The target was the 50S ribosome-binding protein YggL from Butyricimonas.

Target sequence: MRKRLRKKLHKGEFQELGFSFEAVIKENVDDNGFDAWMNELGKLLNQMGLNMIGSVYSGVCGGTITRQQGRVTLKEWELLSAWLREHAQIFDQVTVGKLEDLWRDD

Starting nanobody (both chains numbered sequentially): QVQLQESGGGLVQAGGSLRLSCAASGRSSSKYSMGWFRQAPGKEREFVAAVSALSDRTYNADSVKGRFTISRDNAKNTVSLQMNSLKPEDTAVYYCAAGKYNFGSFPKRKYWGQGTQVTVSS

Predicted complex (target, then binder):
Amino acid sequence: MRKRLRKKLHKGEFQELGFSFEAVIKENVDDNGFDAWMNELGKLLNQMGLNMIGSVYSGVCGGTITRQQGRVTLKEWELLSAWLREHAQIFDQVTVGKLEDLWRDD
Amino acid sequence: QVQLQESGGGLVQAGGSLRLSCAASGRSSSKYSMGWFRQAPGKEREFVAAVSALSDRTYNADSVKGRFTISRDNAKNTVSLQMNSLKPEDTAVYYCAAGKYNFGSFPKRKYWGQGTQVTVSS
Repeated sequence: MRKRLRKKLHKGEFQELGFSFEAVIKENVDDNGFDAWMNELGKLLNQMGLNMIGSVYSGVCGGTITRQQGRVTLKEWELLSAWLREHAQIFDQVTVGKLEDLWRDD
Repeated sequence: QVQLQESGGGLVQAGGSLRLSCAASGRSSSKYSMGWFRQAPGKEREFVAAVSALSDRTYNADSVKGRFTISRDNAKNTVSLQMNSLKPEDTAVYYCAAGKYNFGSFPKRKYWGQGTQVTVSS
């Protein structure tokens, strides 16, 4: 397969992998508690060269963790999954999605 | 590829109700989060409501909380938006959307319907 086609189809070296998570914020957690948690996640993601796009709705925090271009690796997913579960004291529930291709439906 | 088919838009008086429906078809479409966005003339497209494929939770924007209810029929792979207590400021084109990622933002692969007009008269 030619490089130009691989780039258009997001295959091979142009594959993009990421994952999502959702976390239900405890009712007794104020904005300061949530902001502190988000800052720690942000520092970790910056150190790993990763990005997150997410929001808070109805007391639920959700986000999708990606590399700007390229892959979140399986090792990075395992590390972040463990971090999310270990740093979940402000949440009633944390759900971490599978590592997935962001463009293809395999 | 995912295809989205919207229905249910129209003209309604303030205080009235409408129900929008969106059917998703195509390979692996049942694994997508689905939701509704809207765009009024001269404004940016804004989030209205979604159902997460990750958790099956439903989410509403604050502006429609308590008035709009999103629901999903997993067997038919459809999502519906029940809109009650409609106000003139709800007038917009409503778009069904589907993506692999949860609510509010679909940073990569997104699918959009054609849009359906909702007009709320006073």

All structures and outcomes here are computed predictions, and none was checked by experiment.

The first variant put aspartate in place of Ser28 in CDR1, with glycine for Leu54 and phenylalanine for Arg57 in CDR2, and was predicted to fall far behind the starting design. No reliable pose emerged. Ser28 had rested against target Asp105, Leu54 against target Ser20, Phe21, Glu22 and Thr95, and Arg57 had hydrogen-bonded to target Gln93. Charge repulsion, lost packing or the missing bond could each have contributed.

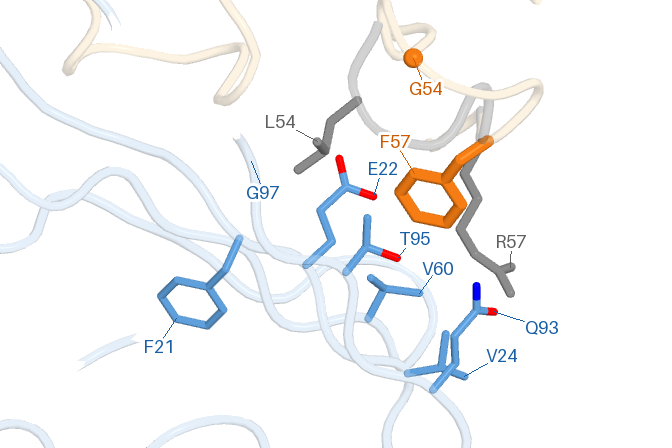
Phe57 and Gly54 overlaid on the earlier pose near target Phe21, Glu22 and Gln93, with old side chains gray, new ones orange and target residues blue. Only one of the repeated predictions is pictured each time, with dashes for its possible hydrogen bonds; the text goes by what most predictions agree on, which may be fewer bonds.

In silico, asparagine in place of Arg57 plus serine in place of CDR3's Asn102 raised affinity, and this became the working design. Asn57 kept the hydrogen bond to target Gln93 but left Val24, while Ser102 stayed against target Glu22 without the old bond to Phe21's backbone. These contacts did not explain the gain.

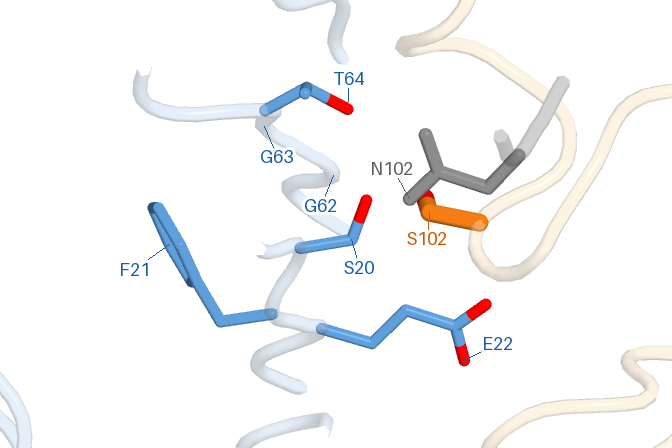
Serine replacing Asn102, near target Phe21 and Glu22.

Tryptophan in place of Arg109 in CDR3 weakened predicted binding and left no dependable pose. The arginine had bonded to the backbone of target Leu102 and Trp103, lain against Trp103 and paired with target Asp105. A rigid, neutral indole probably could not reproduce that mix.

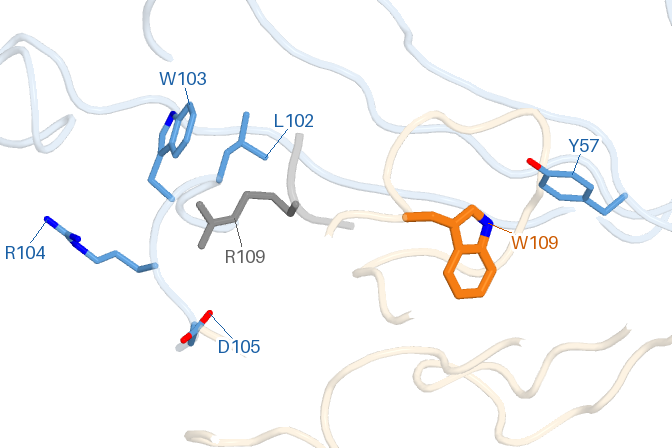
Tryptophan replacing Arg109, overlaid on the earlier pose near target Trp103 and Asp105.

Glycine in place of Tyr101 in CDR3 was a predicted improvement and was kept. The tyrosine had contacted target Ser20 and Glu100, whereas glycine only grazed Ser20 and Thr64. Although some contacts elsewhere went, binder Lys100 gained a salt bridge to target Asp105, and binder Ser102 a backbone bond to Thr64. Removing the ring may have let the loop settle better.

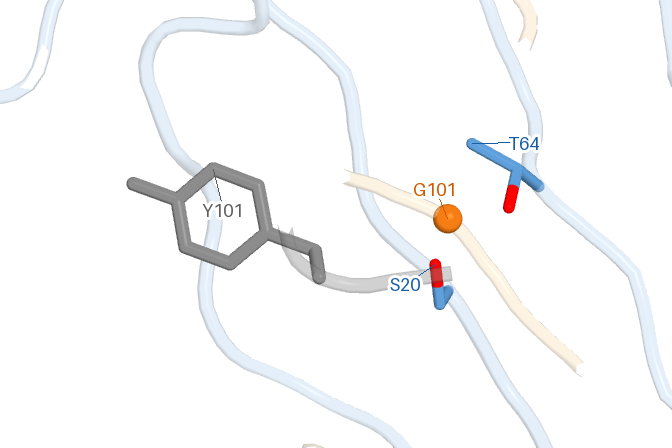
Glycine replacing Tyr101 near target Ser20 and Thr64, with the old binder overlaid on the new pose.

With proline in place of Leu54, computed affinity dropped sharply and no credible pose remained. Leucine had covered target Ser20, Phe21, Glu22 and Thr95. Proline has less reach and constrains the backbone, so it may have both uncovered that strand surface and distorted CDR2.

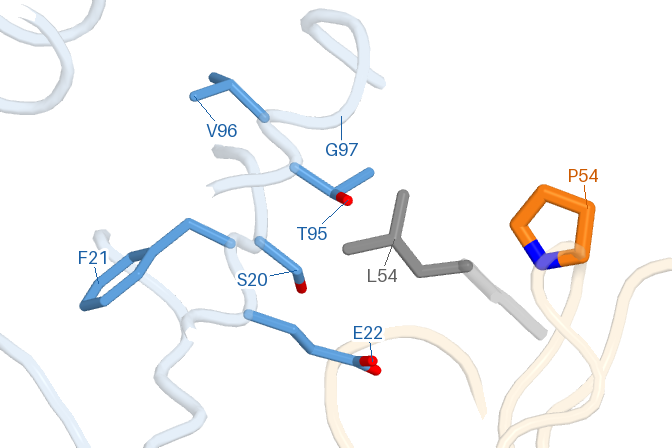
Proline replacing Leu54, overlaid on the earlier pose near target Ser20, Phe21, Glu22 and Thr95.

Next came arginine in place of both Lys31 (CDR1) and Ala53 (CDR2), with aspartate for Ser105 (CDR3). Predicted affinity improved, and all three were carried forward. Where neither predecessor had made steady contact, Arg31 bonded to the backbone of target Asp105 and Arg53 paired with target Glu100. The binder's new Asp105 only brushed target Ser55, whereas the serine had lain against Ile53. Arginine plausibly suited the target's acidic tail, but no substitution was isolated.

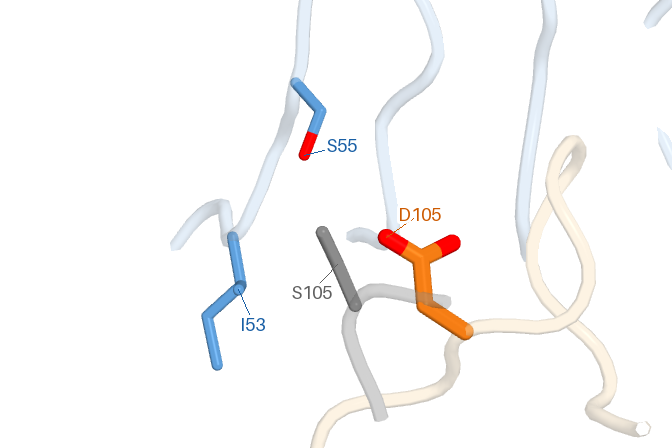
Aspartate replacing Ser105, near target Ile53 and Ser55.

Phenylalanine in place of Tyr59 in CDR2 was a predicted step back from the working design. The ring stayed against target Glu22 and Val60 and added Tyr57, but the hydrogen bond to Glu22 went. An aromatic ring beside that carboxylate may have needed its hydroxyl.

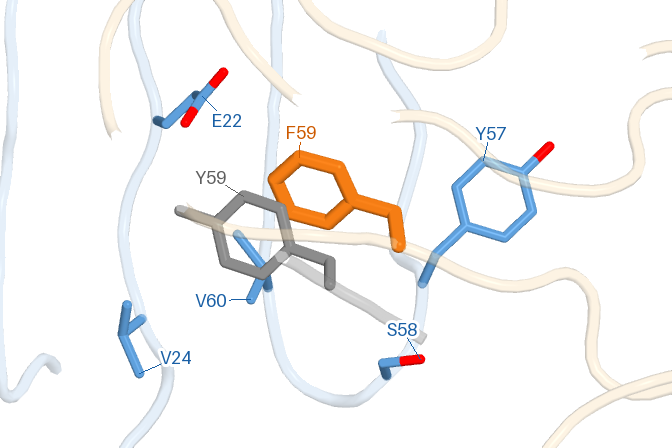
Phenylalanine replacing Tyr59, near target Glu22, Tyr57 and Val60.

In the model, leucine in place of Gly101 lowered affinity greatly. It reached target Leu102, where glycine had just skimmed Ser20 and Thr64. Since tyrosine had also done worse than glycine, the loop seemed to need minimal bulk or extra backbone freedom here.

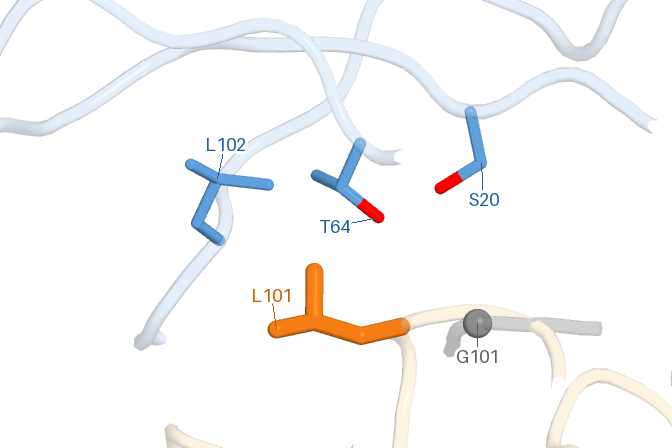
Leucine replacing Gly101, near target Ser20, Thr64 and Leu102.

Alanine back in place of Arg53, together with leucine for Phe106 and glutamate for Pro107 in CDR3, weakened predicted binding. None of the new residues held steady contact. Gone were Arg53's salt bridge to target Glu100, Phe106's packing on target Thr64 and Leu102, and Pro107's on target Ile53 and Thr64. Any of these losses might have mattered.

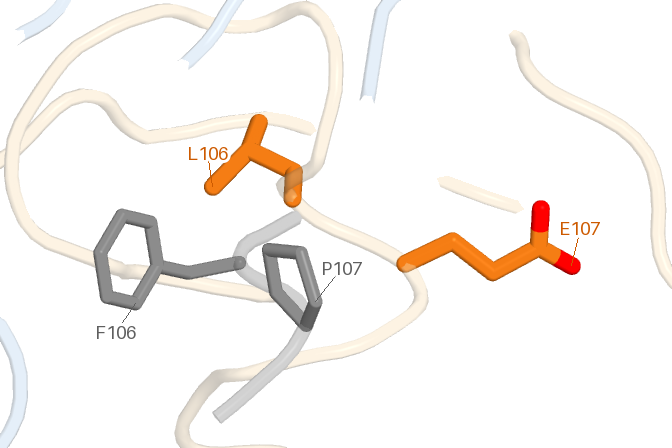
Glutamate replacing Pro107 and leucine replacing Phe106, with the old binder overlaid on the new pose and no target residue close enough to draw.

Valine in place of Lys108 in CDR3 made no real predicted difference and was not kept. It retained the packing against target Leu102 and Trp103 but lost the salt bridge to Glu16. That bridge was apparently dispensable, or was offset by a new one between binder Lys100 and target Glu100.

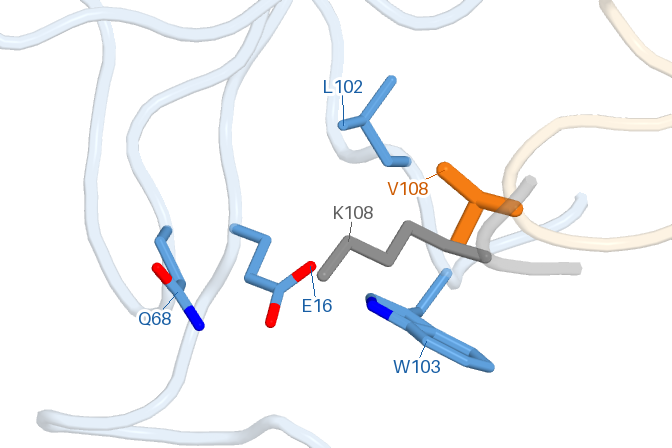
Valine replacing Lys108, near target Glu16, Leu102 and Trp103.

In silico, threonine in place of Ser55 in CDR2 left affinity about level, so serine stayed. Both hydrogen-bonded to target Glu22, and threonine's added packing against Glu22 and Thr95 brought no evident benefit.

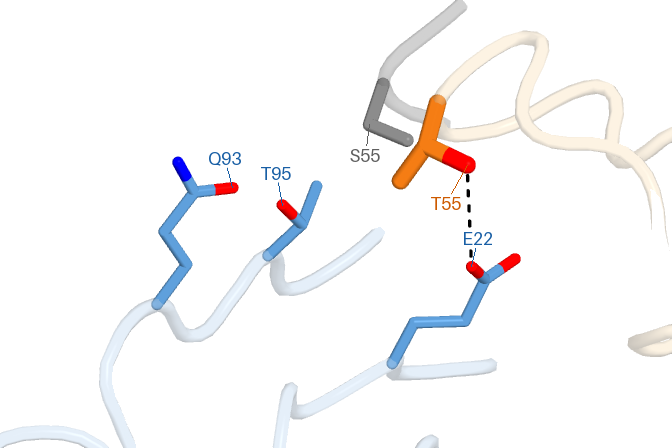
Threonine replacing Ser55, near target Glu22 and Thr95.

Phenylalanine in place of Leu54 greatly weakened predicted binding. The ring reached target Thr95 and Gly97 but lost Phe21, and binder Arg31 and Lys108 lost polar contacts. Taken with proline's result, this suggested that the site needed leucine's shape as well as its hydrophobicity.

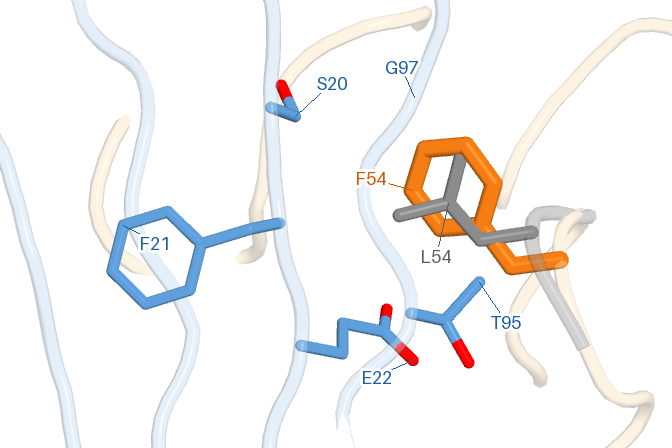
Phenylalanine replacing Leu54, near target Phe21, Thr95 and Gly97.

Methionine in place of Tyr59 came out ahead in the prediction and joined the working design. It gave up target Glu22 and lay along target Ser55, Tyr57, Val60 and Cys61, while binder Asn57 picked up a bond to Glu22. Tyrosine's hydroxyl was therefore not essential. The flexible chain probably fitted this largely nonpolar patch in a way that phenylalanine could not.

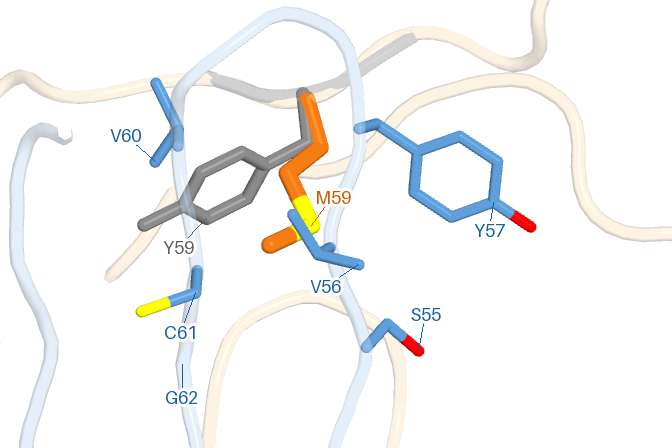
Methionine replacing Tyr59 near target Tyr57, Val60 and Cys61, with the old binder overlaid on the new pose.

With serine in place of Pro107, modelled affinity fell steeply. Proline had sat against target Ile53, Thr64 and Thr66, but serine made only glancing contact with Ile53 and Trp103. The ring likely supplied both nonpolar surface and stiffness for CDR3.

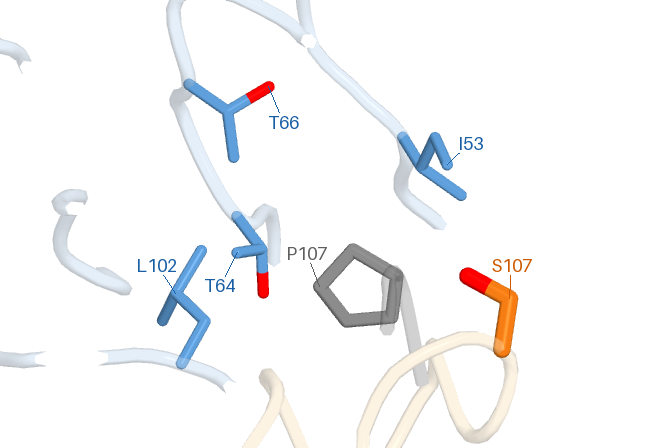
Serine replacing Pro107, near target Ile53, Thr64 and Thr66.

Arginine in place of Ser55, tyrosine for Phe106 and phenylalanine for Lys108 together weakened predicted binding severely. Arg55 bonded to target Glu22 through its backbone, without serine's hydroxyl. Tyr106 made no steady contact, though Phe106 had scarcely made any either. Phe108 added packing on target Ile53 and Thr64 but lost Glu16 and Gln68. Valine had tolerated losing Glu16, so added bulk was a likelier cause, though where remained unclear.

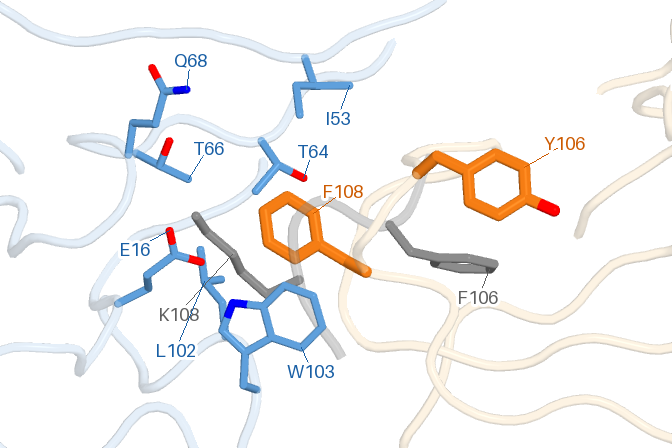
Phenylalanine replacing Lys108 and tyrosine replacing Phe106, near target Glu16, Ile53 and Trp103.

Histidine in place of Tyr32 in CDR1, with leucine for Ser102, was a predicted regression. His32 kept the hydrogen bond to target Asp105 but not the packing. The binder's Leu102 touched target Ser20 and Gly62 but lost serine's bonds to Gly63 and Thr64. That glycine-rich strand may suit a small polar residue, although either substitution could have been responsible.

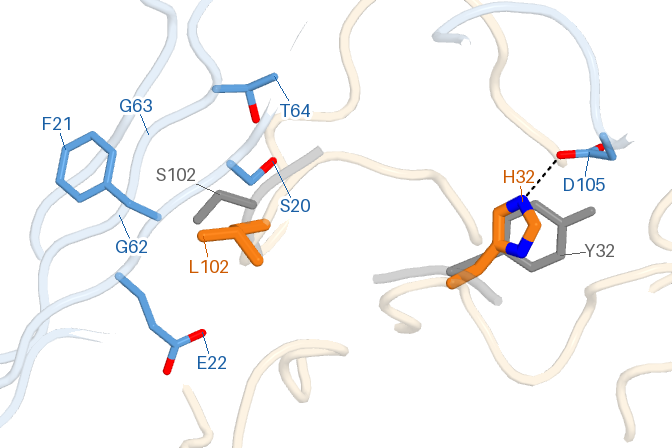
Leucine replacing Ser102 and histidine replacing Tyr32, near target Gly63, Thr64 and Asp105.

In silico, aspartate in place of Leu54 plus threonine in place of Pro107 lowered affinity by a wide margin. Asp54 traded leucine's packing for a negative charge beside target Glu22, and Thr107 held none of proline's contacts. Both positions had already proved sensitive alone, so both may have contributed.

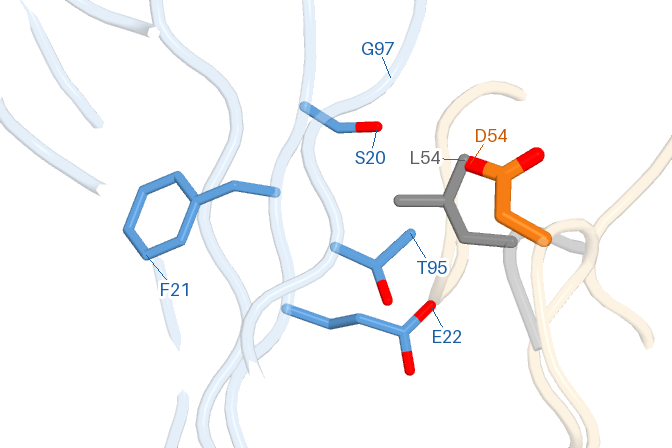
Aspartate replacing Leu54, near target Phe21 and Glu22.

Leucine in place of Ser52 in CDR2 left predicted affinity essentially unchanged and was not adopted. It packed against target Glu22 instead of hydrogen-bonding to it. Binder Asn57 also lost its bond to Glu22, but Leu54's backbone gained one, perhaps compensating.

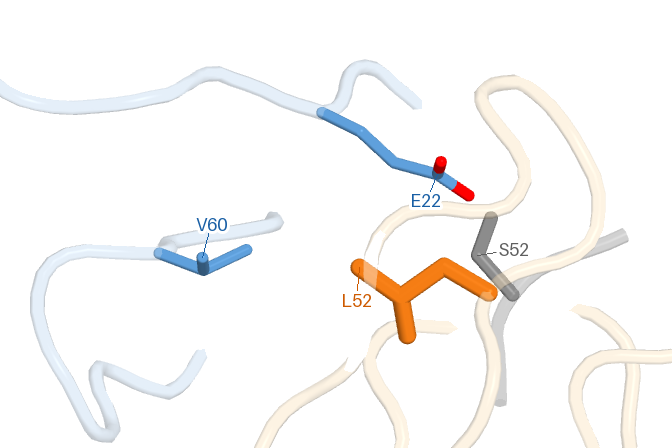
Leucine replacing Ser52, near target Glu22 and Val60.

The best design overall was the working design that included Met59, predicted to bind far better than the start and with a confidently modelled interface. It carried Arg31, Arg53, Asn57, Met59, Gly101, Ser102 and Asp105.

Final sequence: QVQLQESGGGLVQAGGSLRLSCAASGRSSSRYSMGWFRQAPGKEREFVAAVSRLSDNTMNADSVKGRFTISRDNAKNTVSLQMNSLKPEDTAVYYCAAGKGSFGDFPKRKYWGQGTQVTVSS

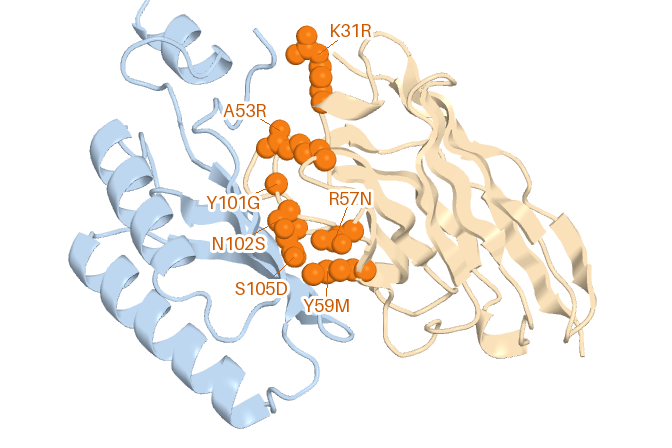
The final complex, with the target pale blue, the binder pale orange and side chains that differ from the start as orange spheres.

Overall, the predictions favored a binder with closely fitted nonpolar residues on the target's strands: Leu54 over target Ser20 to Glu22, Pro107 over Ile53, Thr64 and Thr66, and a flexible Met59 beside Tyr57 and Val60. In CDR3 they favored glycine at 101, followed by a small polar residue against target Gly62 to Thr64.

Target Glu22 was met by small hydrogen-bonding side chains at binder positions 52, 55 and 57, though Ser52 was replaceable and threonine served at 55. The target's acidic tail, from Glu100 to Asp105, was met by binder Arg31, Tyr32, Arg53, Lys100 and Arg109, with only Arg109 probed alone. At binder position 108, valine against target Leu102 and Trp103 did about as well as lysine.

The predictions argued against replacing Leu54 or Pro107, adding bulk at 101, or using phenylalanine at 59 or tryptophan at 109. Negative charge next to target Glu22 also looked unfavorable, though it was never tried in isolation.